Engineer: The surface this antibody Fv covers is largely helical, with an acidic stretch around an exposed tryptophan and a neighbouring stretch rich in basic residues. It belongs to a CdiI immunity protein domain-containing protein from Alysiella filiformis.

The target sequence is: MFFTHLNDFFEMLNHPSVELDEWYLADFIEQNVDVLQSHQAFDILVQFVSYLLQHDYGDFEYEIRTIIAALKRQADTNEIFWTEVQQNQFNHYFQAA

The starting design is: VH: EVQLQQSGAELVKPGASVKLSCTASGFKGPGYKMHWVKQRPEQGLEWIGRIVLKNGNTKYDPKFQGKATITADTSSNTAYLQLSSLTSEDTAVYYCARYDPLHYWGQGTTLTVSS VL: DIVLTQSQKFMSTSVGDRVSVTCKASQNVGFDLAWYQQKPGQSPKALIYSASRRQSGVPDRFTGSGSGTDFTLTISNVQSEDLAEYFCQQYLSYPLTFGGGTKLEIK

Computed backbone of the complex, before any changes:
Amino acid sequence: MFFTHLNDFFEMLNHPSVELDEWYLADFIEQNVDVLQSHQAFDILVQFVSYLLQHDYGDFEYEIRTIIAALKRQADTNEIFWTEVQQNQFNHYFQAA
Amino acid sequence: EVQLQQSGAELVKPGASVKLSCTASGFKGPGYKMHWVKQRPEQGLEWIGRIVLKNGNTKYDPKFQGKATITADTSSNTAYLQLSSLTSEDTAVYYCARYDPLHYWGQGTTLTVSS
Amino acid sequence: DIVLTQSQKFMSTSVGDRVSVTCKASQNVGFDLAWYQQKPGQSPKALIYSASRRQSGVPDRFTGSGSGTDFTLTISNVQSEDLAEYFCQQYLSYPLTFGGGTKLEIK
Repeated sequence: MFFTHLNDFFEMLNHPSVELDEWYLADFIEQNVDVLQSHQAFDILVQFVSYLLQHDYGDFEYEIRTIIAALKRQADTNEIFWTEVQQNQFNHYFQAA
Repeated sequence: EVQLQQSGAELVKPGASVKLSCTASGFKGPGYKMHWVKQRPEQGLEWIGRIVLKNGNTKYDPKFQGKATITADTSSNTAYLQLSSLTSEDTAVYYCARYDPLHYWGQGTTLTVSS
Repeated sequence: DIVLTQSQKFMSTSVGDRVSVTCKASQNVGFDLAWYQQKPGQSPKALIYSASRRQSGVPDRFTGSGSGTDFTLTISNVQSEDLAEYFCQQYLSYPLTFGGGTKLEIK
């Protein structure tokens, strides 16, 4: 469910004729992240790098980092959610652009 | 226009409780998240907590656990801040605010706790 | 809790000057740092989010910079209406926390 909404969000951002108001990202976060239970947000974080690697969203670094930050805040835990391999994959995801 | 309209100033006695309100208007769709912030001149700005209006989920700064209760009425896009067992330390201006970070702020409600 | 320190409580400047307000976080907050302006008798107003992004309606003489632990709000070509207190705020994690504020006086 979350990743389906995330796909739709990025497809919307890729349309050349889309006009975005200032709050497009904040509205997405309220509707899709802030409504999650903490364990759901954590589970999404666990899967997030694998999701990104299946898509070419390198141009959306700001949106991706902001969504991840909102998920971390919603998960509200100090538990580690990425392996060192995943952390390295994420760190390099935006460098190919 | 987007507005966060807060209830009026309150003068209350120590030991009482008070319930402040904040109503959102002009936003696209219903407001989903509302924060409350306390301001005192010497203590600066303090985040009290926030509520997700859609499901009522709250988070609080531990310093306000037991002092503050945040509730909401989704049908009226209104969040409430209830403060209990009032002391002089609760005398402050209280703001509601929306989004992360706090992109929109209400006009503030002055609470005075005095005998 | 993430502590934000604004080391200068007061600053004095003149119209046309350039002034910088600093904010230091006790731990890495990435880009999740905002700046607010509060004029006397008014509510806070959002200036900067995500460390460097200006909110709509904020003059471009206000710029935010930094990431991680060290952040700066720079006001170039200071105007008389910039008389205010300036606060940083982190929103990486709960509880959300604010800096102690920096009062800017215009001579």

Analyst: Every structure and outcome here is computed, with predicted complexes judged at their interface, and nothing is measured. Numbering runs sequentially along each chain. Antibody residues are marked heavy or light, and unmarked ones are the target's. Each round is compared with the incumbent, the best design so far.

Engineer: Round one is heavy N55->L/R98->D. The asparagine, in CDR-H2, hydrogen-bonds to the V35 backbone, and the arginine, in CDR-H3, forms a salt bridge with E30. What happens?

Analyst: A large predicted loss, with no reliable placement of the antibody. Leucine cannot make that hydrogen bond, and aspartate probably repels E30.

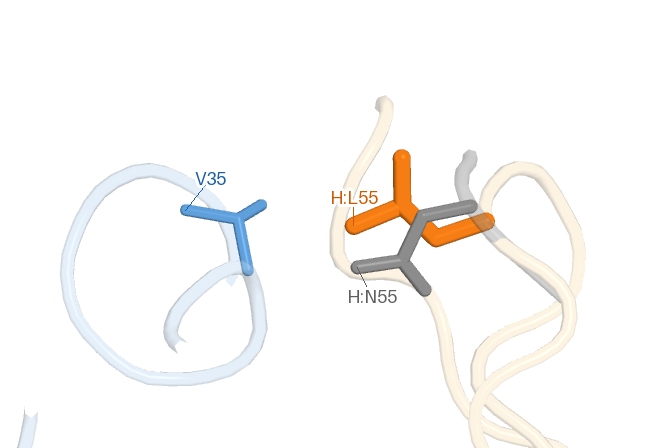
Heavy N55->L is shown near V35, with the old side chain gray, the new one orange and target residues blue. The close-ups each come from a single predicted structure, whose polar contacts are dashed; the text goes by what most predictions agree on, which may be fewer bonds.

Engineer: What about heavy D100->Y/light Y94->F? Both CDR3 residues lie against R73. The aspartate pairs with its charge but also sits near the acidic D34.

Analyst: This is a far poorer predicted binder. The docking is too uncertain to read contacts from, so crowding by the new tyrosine is only a guess.

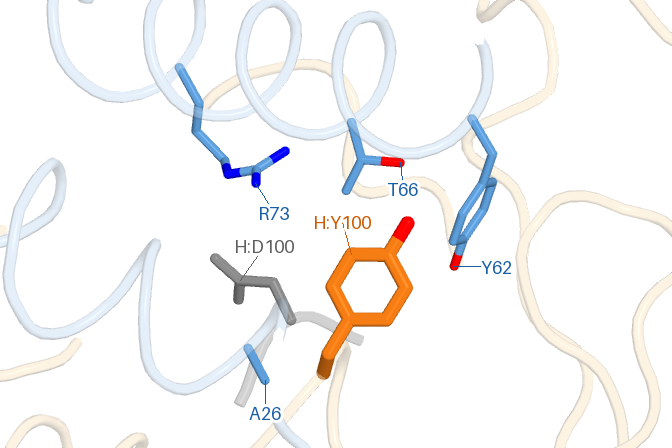
Heavy D100->Y is shown with A26, Y62, T66 and R73.

Engineer: Next is heavy Y32->L/H103->R. The CDR-H1 tyrosine rests on E30 and Q31, and the CDR-H3 histidine on W23.

Analyst: Predicted affinity is about level, so the incumbent stays. Arginine keeps the W23 contact and adds a salt bridge to E22, while leucine only grazes E30. Heavy Y104 loses its hydrogen bond to W23 and light Q55 its contact there, perhaps cancelling the benefit.

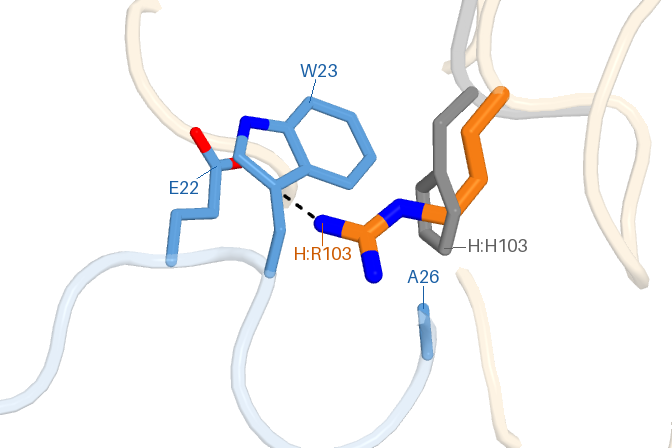
Heavy H103->R is shown with E22, W23 and A26.

Engineer: And heavy H103->L/light Y91->Q? That histidine touches W23, and the CDR-L3 tyrosine hydrogen-bonds to R73 through its own backbone.

Analyst: The modelled interface deteriorates sharply. Glutamine keeps the backbone bond, but leucine finds no lasting partner and the antibody shifts. Some new contacts form, yet heavy N55, heavy Y104 and light Q55 lose theirs. The replaced rings may help seat the antibody.

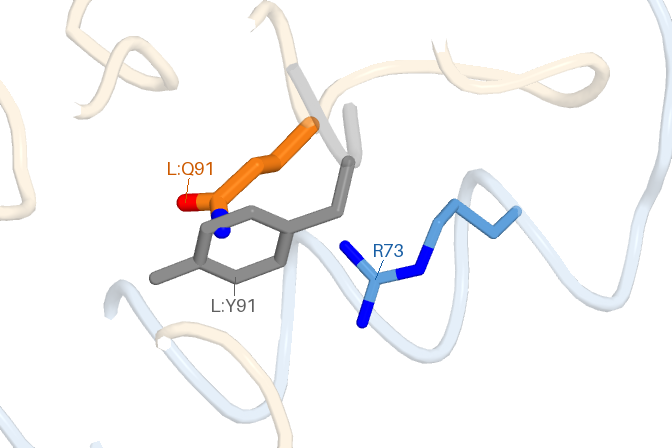
Light Y91->Q is shown with R73.

Engineer: Now light D32->F/Y94->E. The CDR-L1 aspartate just brushes A69, and the tyrosine lies against R73.

Analyst: The pair is expected to reduce affinity. Phenylalanine spreads over R65, T66, A69 and F94, but glutamate touches R73 without forming a salt bridge, and heavy R50 loses its hydrogen bond to Q74. The added packing apparently fails to compensate.

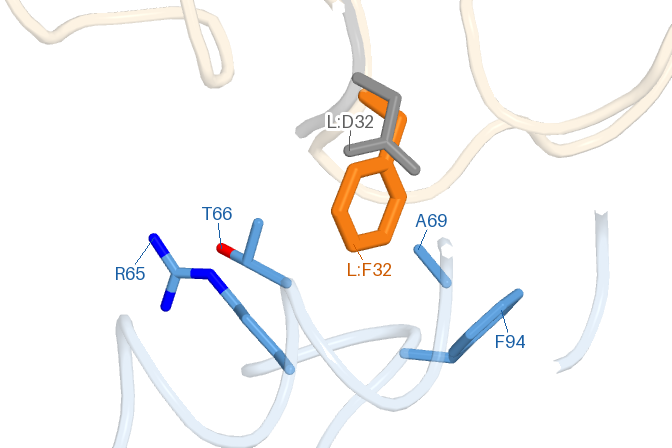
Light D32->F is shown with R65, T66, A69 and F94.

Engineer: How does heavy K59->N/light R53->T fare? The CDR-H2 lysine forms a salt bridge with D76, and the CDR-L2 arginine leans on Y62.

Analyst: It is a predicted loss. Neither replacement holds a contact, probably because both are too short, although heavy R98 gains a salt bridge with D27.

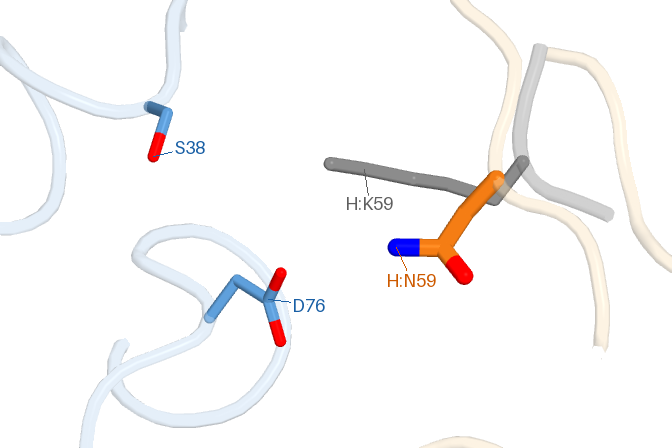
Heavy K59->N is shown with S38 and D76.

Engineer: Then comes heavy N57->Q/light L92->F. The CDR-H2 asparagine hardly reaches L36, and the CDR-L3 leucine only skims R73.

Analyst: This is a predicted gain, and both substitutions enter the incumbent. The longer glutamine hydrogen-bonds to Q74 and the L36 backbone, while phenylalanine settles against K72 and F94. Salt bridges also appear from heavy R98 to D27 and from light D32 to R73. Extra reach plausibly helps at both sites, though their shares cannot be separated.

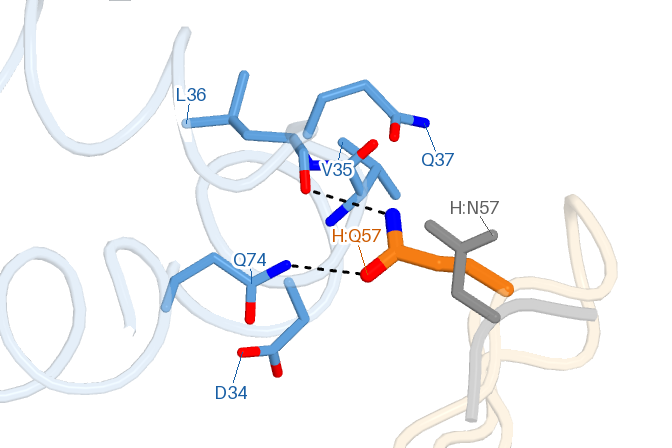
Heavy N57->Q is shown with D34, V35, L36, Q37 and Q74.

Engineer: What of heavy K33->R/light S93->D? The CDR-H1 lysine lies along E30, bonds to it through its backbone and pairs with D34, close to the positive R73. The CDR-L3 serine grazes R73.

Analyst: Predicted affinity falls steeply. Aspartate gains a salt bridge with K72, and arginine keeps the one with D34, but it lets go of E30, and heavy R98 loses D27. The bulkier arginine may fit poorly here.

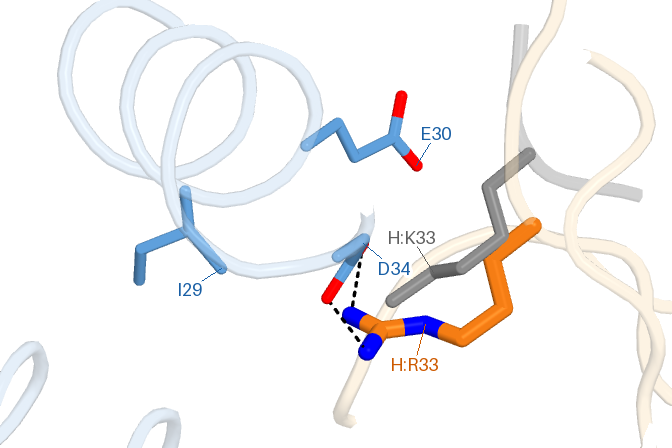
Heavy K33->R is shown with I29, E30 and D34.

Engineer: Take light D32->Y/S50->W. The aspartate now pairs with R73, and the CDR-L2 serine hydrogen-bonds to R65.

Analyst: That makes a much poorer predicted binder. Tyrosine touches A69 and bonds to the R65 backbone, and tryptophan covers Y62 and R65. However, the original polar links are gone, and light F31 leaves R65. The added bulk may disturb neighbouring side chains.

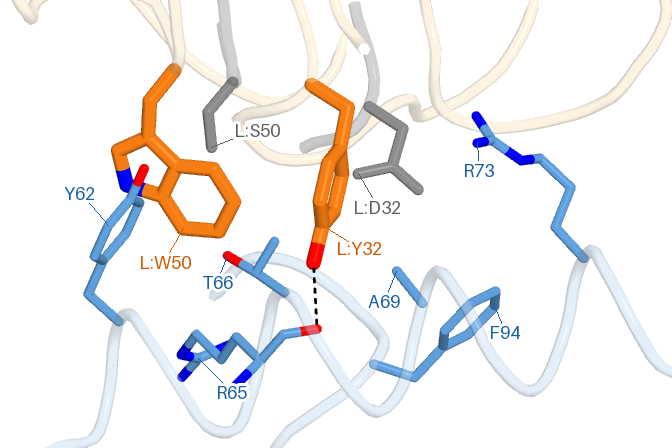
Light D32->Y/S50->W is shown with Y62, R65, T66, A69, R73 and F94.

Engineer: And light F31->R/Y49->L? The CDR-L1 phenylalanine rests on R65 and A96, and the framework tyrosine has a faint contact with Y62.

Analyst: The predicted loss is large. Arginine lies against R65 and A97, probably an uncomfortable meeting of positive charges, and leucine holds nothing. Light D32 loses its salt bridge and light S56 its backbone bond to E22, despite new contacts elsewhere.

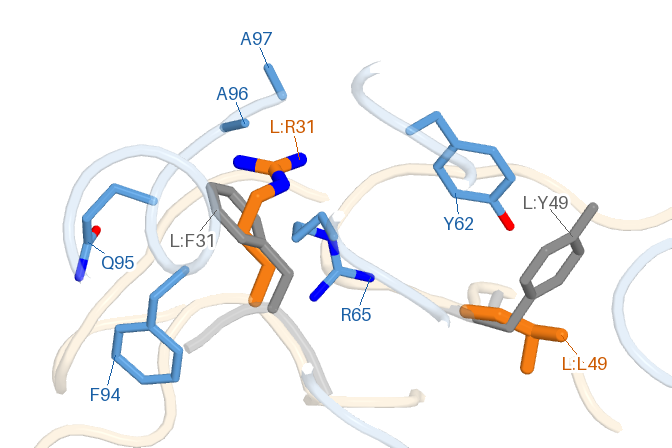
Light F31->R/Y49->L is shown with Y62, R65, F94, Q95, A96 and A97.

Engineer: The next round is heavy R50->W/Y99->R. The CDR-H2 arginine hydrogen-bonds to Q74. The CDR-H3 tyrosine covers W23, A26 and E30 and bonds to D27.

Analyst: The modelled interface deteriorates. The new arginine keeps the packing and forms salt bridges with D27 and E30, but heavy R98 loses D27. Tryptophan merely rests on Q74, which also loses its bond to heavy Q57 while gaining one to heavy K33. Disruption of that network may outweigh the new charge pairs.

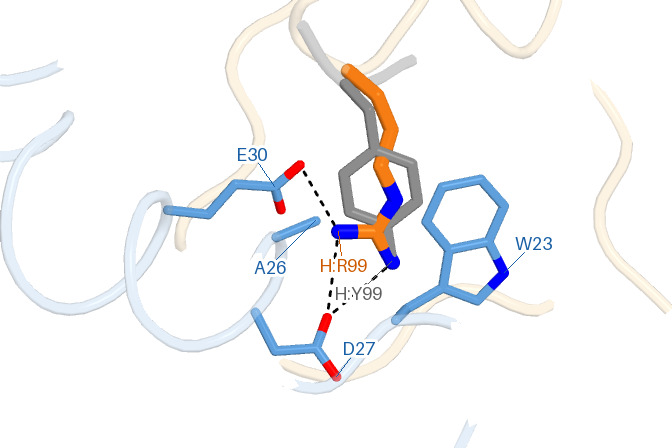
Heavy Y99->R is shown with W23, A26, D27 and E30.

Engineer: What follows from heavy Q57->S/light L96->D? The glutamine bonds to L36 and Q74, and the CDR-L3 leucine is at the fringe of R73.

Analyst: These are expected to reduce affinity. Serine seems too short to reach either partner. Aspartate pairs with R73, but light D32 stops doing so, which suggests one salt bridge is simply traded for another.

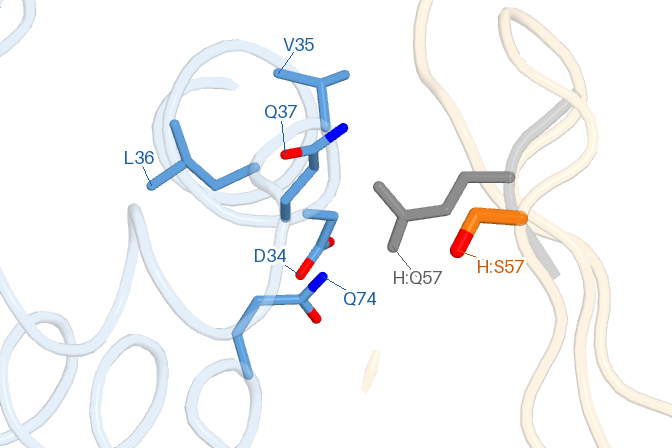
Heavy Q57->S is shown with D34, V35, L36, Q37 and Q74.

Engineer: Consider heavy D100->V/light F92->I. The aspartate pairs with R73 near D34, and the phenylalanine sits against K72 and F94.

Analyst: A far poorer predicted binder results. Valine still touches R73, but both its predecessor's salt bridge and that of light D32 are gone. Isoleucine only brushes K72 and R73 and misses F94, so lost aromatic packing may contribute.

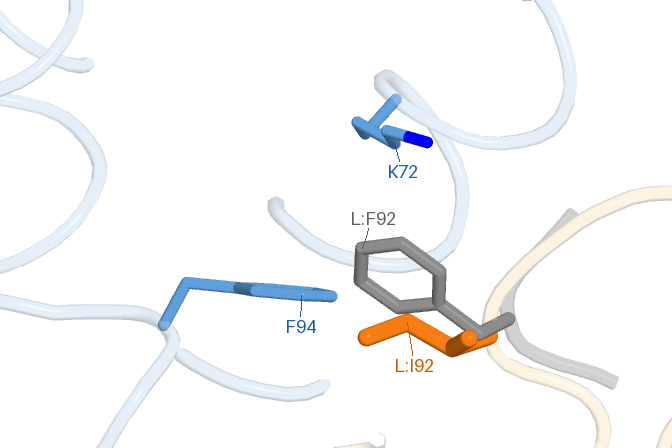
Light F92->I is shown with K72 and F94.

Engineer: And heavy D100->E/light Y94->V? The aspartate has those same neighbours, and the tyrosine lies against R73 and D76.

Analyst: The modelled interface deteriorates badly. Glutamate keeps both the salt bridge and the unfavourable closeness to D34, while valine scarcely reaches R73 or D76. Losing the ring is a plausible cause, though the longer acid could also be responsible.

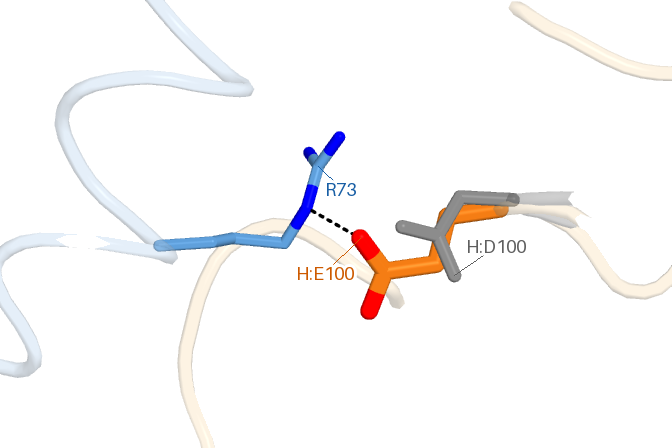
Heavy D100->E is shown with R73.

Engineer: Now heavy D100->T/light D32->E. Both aspartates form salt bridges with R73, the heavy one close to D34.

Analyst: The pair is expected to enhance affinity and joins the incumbent. Neither salt bridge survives: threonine grazes R73, and glutamate rests on A69. Meanwhile light F31 gains F94, light Y49 gains W23, and light S56 adds a hydrogen bond to E22. Relieving repulsion with D34 may help, but valine also removes that charge in a losing pair, so that alone is no explanation. The light chain may simply sit better.

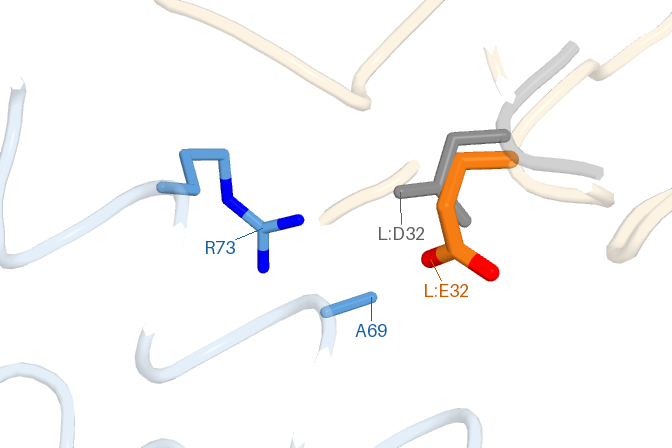
Light D32->E is shown with A69 and R73.

Engineer: What about heavy K33->S/light L96->F? The lysine engages E30 and D34 near R73, which the leucine only skims.

Analyst: The prediction is essentially unchanged, and the incumbent stays. Serine gives up D34 but bonds to E30 through both backbone and side chain, and phenylalanine presses against R73. These contacts, and less positive charge near R73, may offset the lost salt bridge.

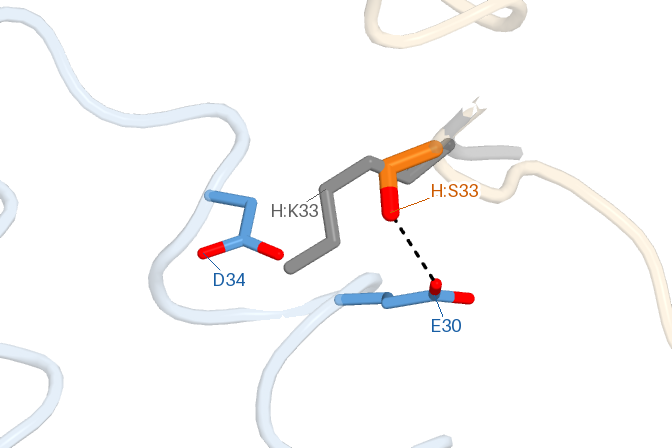
Heavy K33->S is shown with E30 and D34.

Engineer: Then there is heavy Y32->M/K54->L. The tyrosine now only brushes E30, and the CDR-H2 lysine has no consistent partner.

Analyst: There is no appreciable predicted change. Methionine grazes E30 and leucine grazes V35, so both positions seem peripheral.

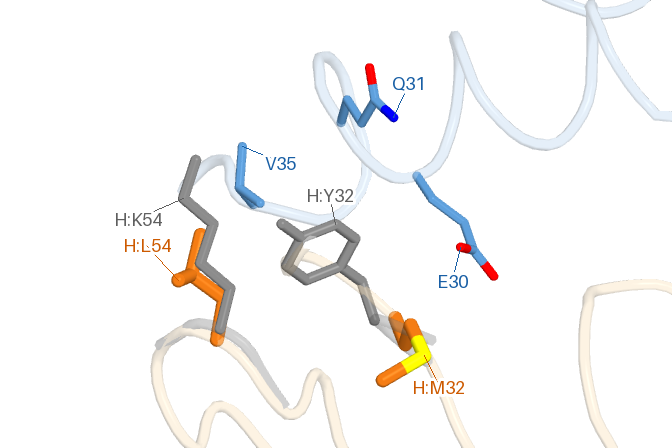
Heavy Y32->M/K54->L is shown with E30, Q31 and V35.

Engineer: Which design comes out best overall?

Analyst: The one carrying heavy N57->Q/D100->T and light D32->E/L92->F. It is a far better predicted binder than the start, with a confidently modelled interface.

Its sequence is: VH: EVQLQQSGAELVKPGASVKLSCTASGFKGPGYKMHWVKQRPEQGLEWIGRIVLKNGQTKYDPKFQGKATITADTSSNTAYLQLSSLTSEDTAVYYCARYTPLHYWGQGTTLTVSS VL: DIVLTQSQKFMSTSVGDRVSVTCKASQNVGFELAWYQQKPGQSPKALIYSASRRQSGVPDRFTGSGSGTDFTLTISNVQSEDLAEYFCQQYFSYPLTFGGGTKLEIK

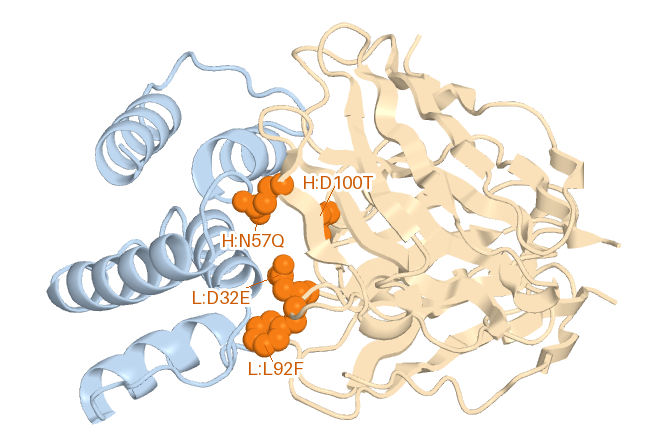
The whole final complex is shown with the target pale blue, the binder pale orange and side chains that differ from the start as orange spheres.

Engineer: So what does this target want from a binder?

Analyst: Substitutions come in pairs, so single-position lessons are inferences. The predictions favor rings around W23, at heavy Y99, H103 and Y104 and light Y49, and positive partners for its acids: heavy R98 for E30 and heavy K59 for D76. Heavy K33 serves D34, though serine is tolerated alongside light L96->F. Heavy R50, N55 and Q57 supply polar groups that reach Q74 and the V35 and L36 backbone.

On the basic stretch, the predictions favor aromatics at light F31, F92 and Y94, against R65, K72, F94 and R73, with a small polar light S50 and a long light R53 beside Y62. Near R73 they prefer heavy T100 together with light E32. They argue against rings at light position 32, shortening side chains that just reach their partners, and adding salt bridges at the expense of neighbouring contacts.